# Reading a minibinder's interface with a nucleotidyl transferase domain

The starting design is an 85-residue helical minibinder that lays its first helix against the target, a polymerase nucleotidyl transferase domain-containing protein from Eubacteriales.

Target sequence: MGFQIYEWLEMYAEAVDRTFGYRVWFLGVQGSYARGEGTQDSDIDVVLVLDKLLAADLRIYRNMLDELPYREKTCGFISGRQELENWTKADLFQFCHDTVPLKGSLENILSAVTENDIREAVHMGACNIYHGACHNIVHERQKEITQSLYKSAVFVLQAKYFLESQVYISKRAELFVKLSGKDREILYIAMQMKKELDGQKGTLDEADQKLIDWASDIIYKMNNMKINKS

Starting binder: SNTKLRILFLKQQNAETFEESEKAKKEVDDYLKEKIKEYADKDVTEEDVEKVREEAKKILEKYKNSPKASDEVKKAIDDAIKKIN

Binder helix 1 runs from the target's L102 and G104, past a helix bearing Y6, L9 and E10, to the stretch from Y33 to G36. Binder residues 65 and 66 add backbone hydrogen bonds around the target's S105 and E107.

All structures and binding effects here are computed, not measured, and may be mistaken. Each candidate carries swaps in the binder and is compared with the reference, the best design so far.

## Helix 1 and its surroundings

What follows from I to K at position 7 and K to R at position 11? Both original side chains rest on the target's Y6, and I7 also reaches L9, E10 and L102.

Result: A predicted loss, with no reliable binding pose. A charge in the largely hydrophobic site around position 7 is a plausible cause, though the swaps are not tested separately.

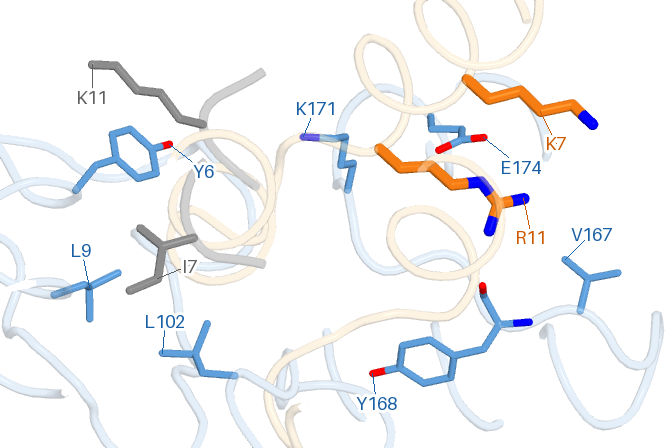
I to K at position 7 and K to R at position 11, overlaid on the reference pose near target Y6, L9 and L102, with old side chains gray, new ones orange and target residues blue. In every panel, a dashed line is a polar contact in that particular model; the description keeps to bonds found in a majority of the models.

How does R to W at position 6 fare alongside N to R at position 65? R6 lies against the target's L102 and hydrogen-bonds to the G104 backbone, while N65, in helix 3, bonds through its backbone to S105 and E107.

Result: The candidate ranks lower and cannot be placed with confidence. Tryptophan may lack arginine's flexible reach to the target backbone, but either swap could be responsible.

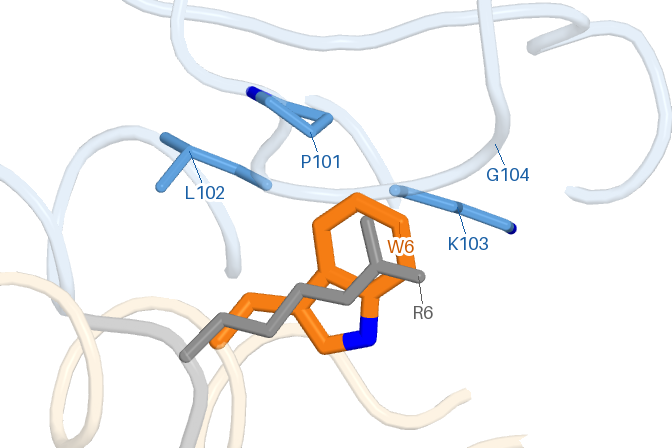
R to W at position 6, beside target residues P101 to G104.

What about L to D at position 10, N to E at position 14 and S to R at position 70? L10 sits against the target's Y6 and V100, and N14 hydrogen-bonds to Y6 and the backbone of Y33 and A34. S70, in a loop, has no steady contact.

Result: By the model, this candidate is less likely to bind, and its pose is uncertain. Aspartate probably suits a hydrophobic patch poorly, and glutamate cannot normally donate hydrogen bonds as asparagine does.

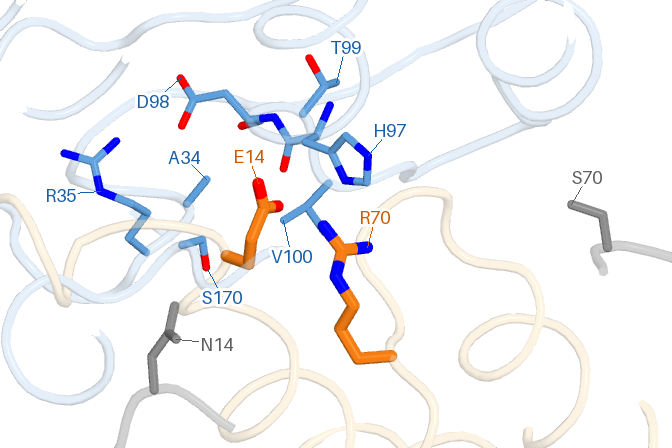
N to E at position 14 and S to R at position 70, overlaid on the reference pose near target A34, R35 and H97 to V100.

Does anything change with Q to L at position 12, in helix 1, and V to I at position 28, in helix 2? Neither original residue consistently touches the target.

Result: The predicted effect is positive, and both swaps enter the reference. The new side chains also stay off the target, although binder R6 now leans on target K103. Better packing within the binder is a possible explanation.

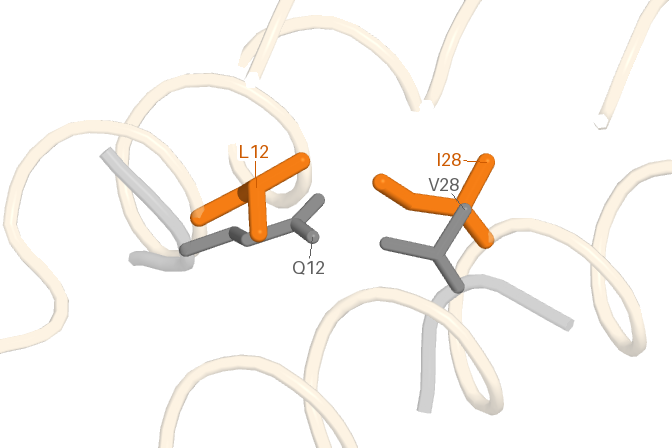
Q to L at position 12 and V to I at position 28, with no target residue near enough to show.

Where do K to H at position 4, I to V at position 7 and L to M at position 8 lead? K4 lies against the target's E10, L8 only grazes it, and I7 sits among Y6, L9, E10 and L102.

Result: To a predicted loss and an unresolved pose. Valine may underfill the space isoleucine occupies, and histidine offers E10 little positive charge, but their effects cannot be separated.

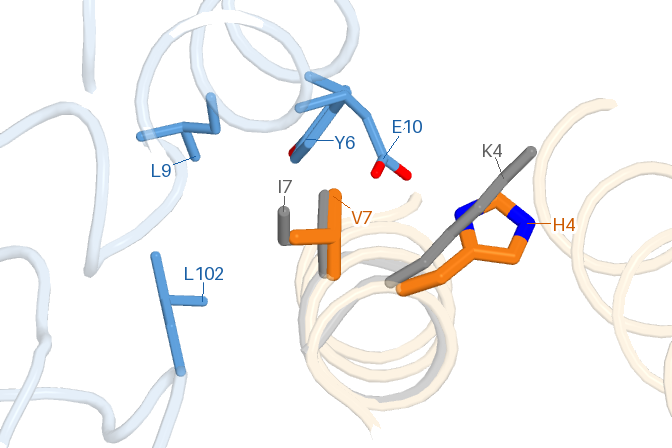
I to V at position 7 and K to H at position 4, with target Y6, L9, E10 and L102.

## Position 14 and the target backbone

What does N to Y at position 14 do alone? The asparagine hydrogen-bonds to the target's Y6 and the Y33 and A34 backbone, and nestles against G36.

Result: It ranks lower. Tyrosine keeps a bond to the A34 backbone and lies against R35 and G36, but the bonds to Y6 and Y33 disappear. The added surface apparently does not make up for them.

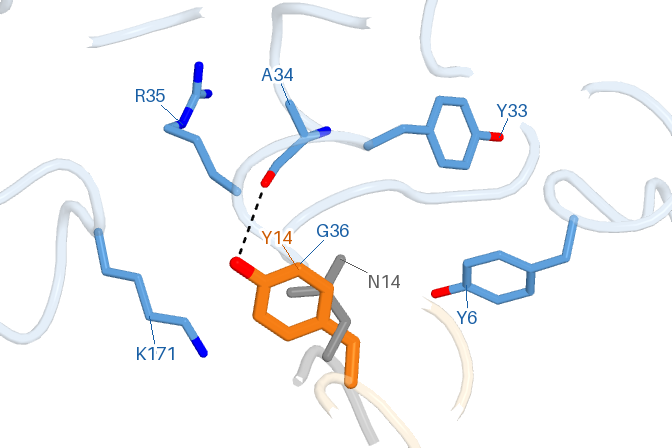
N to Y at position 14, with target Y6 and Y33 to G36.

How about N to D at position 14, with K to T at position 68? N14 makes the bonds just described, and K68, in a loop, hydrogen-bonds to the backbone of target H97.

Result: The predicted effect is strongly negative, and no dependable pose emerges. Aspartate matches asparagine in shape but cannot donate to backbone carbonyls. The shorter threonine may also fail to reach H97.

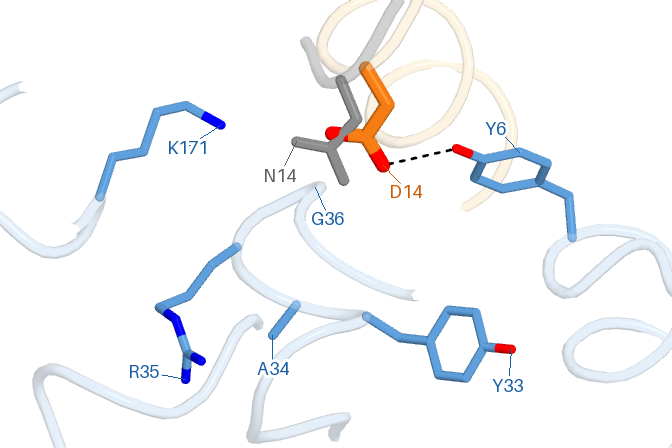
N to D at position 14, near target Y6 and Y33 to G36.

And what of N to L at position 14 alone, in place of the amide that bonds to target Y6, Y33 and A34?

Result: A large predicted loss, again without a trustworthy pose. Leucine is similar in size, but its side chain forms no hydrogen bonds. The position seems to need asparagine's polar groups as well as its compact shape.

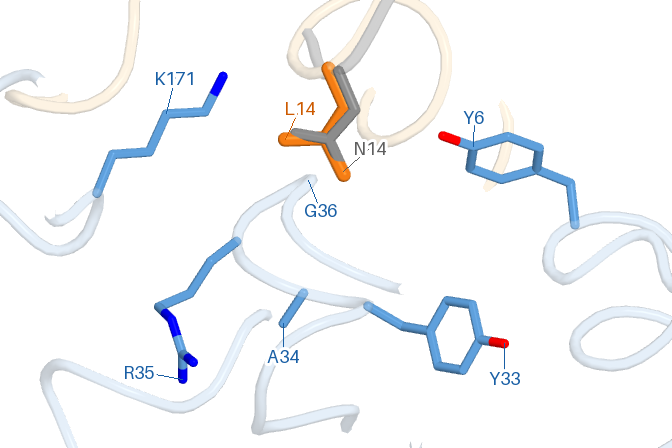
N to L at position 14, beside target Y6 and Y33 to G36.

## The binder's body and the face near target Y6

What comes of K to A at position 23, D to G at position 43 and Y to F at position 63? K23, in helix 2, and D43, in a loop, have no steady target contact. Y63, in helix 3, just brushes the target's V100.

Result: The candidate is more likely to bind, by the model, and becomes the reference. None of the new residues holds a steady contact here, so the interface offers no clear explanation.

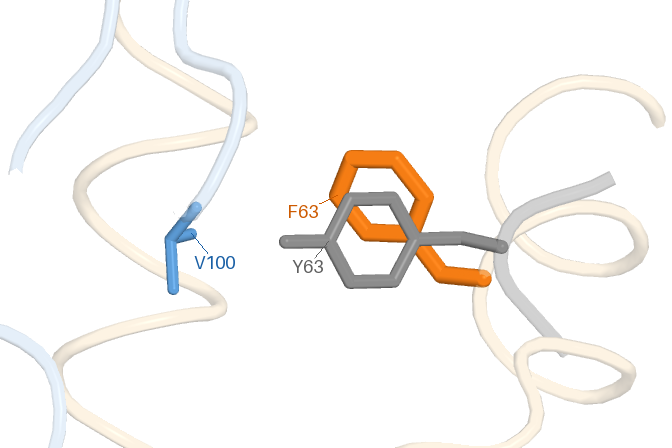
Y to F at position 63, near target V100.

How do I to Q at position 7 and K to M at position 11 compare? Both originals touch target Y6, with I7 also meeting L9, E10 and L102.

Result: They rank far lower, and the model finds no convincing pose. Lysine, valine and glutamine at position 7 all accompany predicted losses, suggesting that isoleucine's size and hydrophobicity both matter. Each comes with other swaps, however.

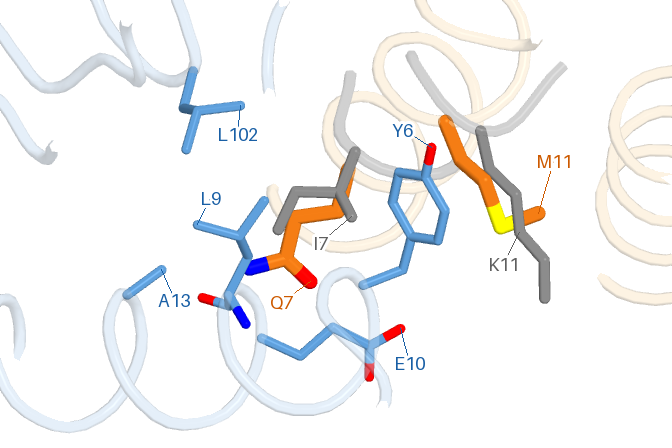
I to Q at position 7 and K to M at position 11, overlaid on the reference pose with target Y6, L9, E10, A13 and L102.

What is the effect of F to L at position 9, a helix 1 residue without steady target contact?

Result: A predicted gain, and the swap is kept. Binder L9 does not engage the target either, but binder K62 forms a salt bridge with target E107. The smaller side chain may let the helices settle differently.

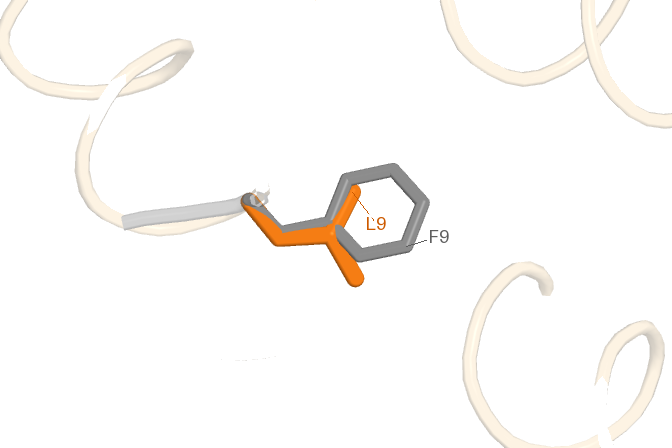
F to L at position 9, with no target residue in drawing range.

What happens with Q to L at position 13 and V to A at position 73? Q13 skims the target's K171, and V73, in helix 4, makes no regular contact.

Result: The pair ranks higher and is carried forward. L13 still only skims K171, and A73 stays off the target. Elsewhere, binder L10 gains contact with A34, N14 bonds to the G36 backbone, and R6 regains its intermittent contact with K103. Helix 1 may be seated more snugly, though neither swap can be credited alone.

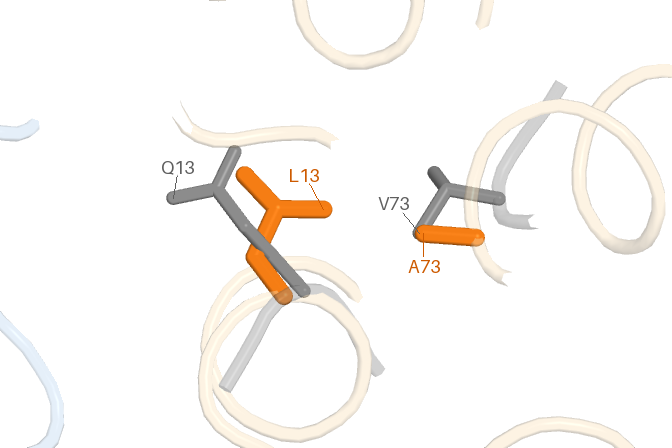
Q to L at position 13 and V to A at position 73, with no target residue close enough to appear.

How does K to Y at position 11 fare, where lysine lies against target Y6?

Result: The candidate is much less likely to bind, by the model. Tyrosine still touches Y6, but binder K4 loses E10, R6 loses K103, and L10 trades A34 for V29, while K68 picks up A34. The rigid ring may push the binder out of position.

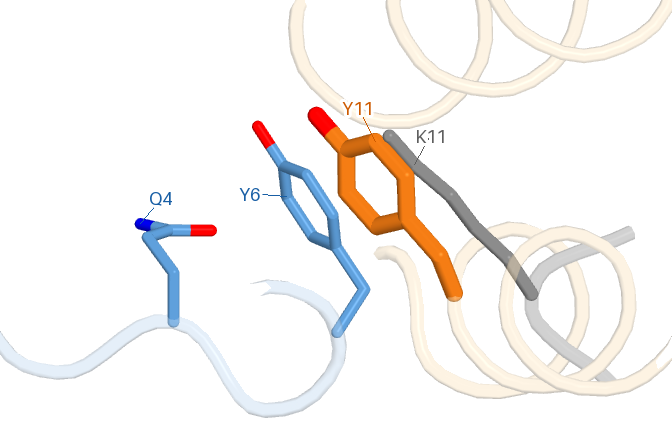
K to Y at position 11, beside target Q4 and Y6.

What follows K to R at position 4, L to G at position 10 and E to I at position 16? In the reference, K4 forms a salt bridge with target E10, L10 fits against Y6, A34 and V100, and E16 grazes G36.

Result: The predicted loss is large, and the pose becomes unreliable. Glycine removes the hydrophobic side chain and tends to weaken helices. Like aspartate earlier, it leaves that patch without a nonpolar partner, though the other swaps may contribute.

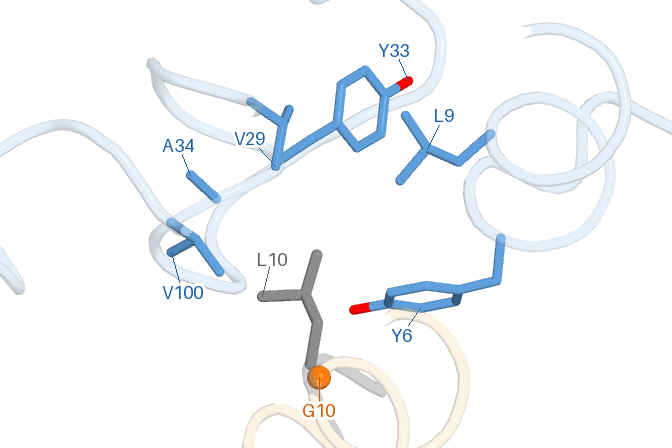
L to G at position 10, among target Y6, L9, V29, Y33, A34 and V100.

## The rim near target G36 and K171

Does E to D at position 16 matter, where the binder's loop lightly touches target G36?

Result: The predicted effect is about neutral, so the reference stands. Aspartate keeps the charge and the glancing contact, suggesting that chain length matters little here.

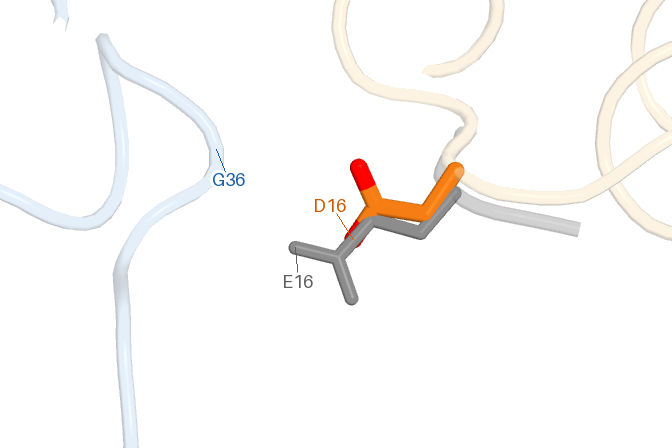
E to D at position 16, near target G36.

What does L to W at position 13 bring, where leucine only just reaches target K171?

Result: It ranks about level, and the reference is unchanged. Tryptophan settles against target V100, so there appears to be room for a large ring, but the contact brings no clear predicted gain.

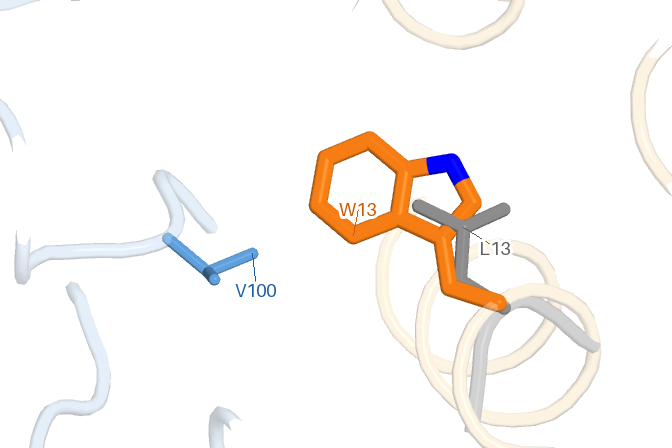
L to W at position 13, beside target V100.

## What the target wants

The best design is the reference carrying L9, L12, L13, A23, I28, G43, F63 and A73. It ranks far higher than the start, with a confidently predicted interface.

Best binder: SNTKLRILLLKLLNAETFEESEAAKKEIDDYLKEKIKEYADKGVTEEDVEKVREEAKKILEKFKNSPKASDEAKKAIDDAIKKIN

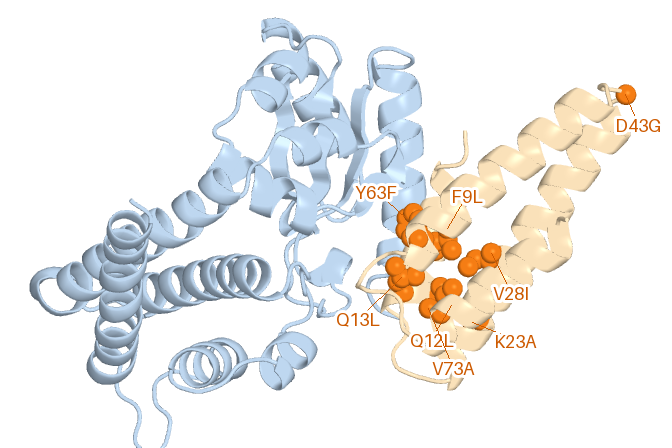
The whole complex, with the target pale blue, the binder pale orange and side chains that differ from the start as orange spheres.

The predictions favor preserving the contact face of helix 1. Binder I7 and L10 supply hydrophobic bulk around target Y6, with I7 reaching L9 and L102 and L10 reaching A34 and V100. N14 provides a compact amide for target Y6 and the backbone at Y33 and G36, and flexible K11 lies along Y6.

Around this center, binder T3 and R6 hydrogen-bond to the backbone of target L102 and G104. Binder K4 and K62 pair with the acidic E10 and E107, and F63 now rests against V100.

The predictions argue against tyrosine at position 11 and against leucine or tyrosine at position 14. Less directly, since other swaps come along, they discourage acids at position 14 and smaller or polar residues at positions 7 and 10. Every predicted gain comes from positions with little or no target contact at the time of the swap, so the favored approach is to keep the binding face and refine the residues that support it.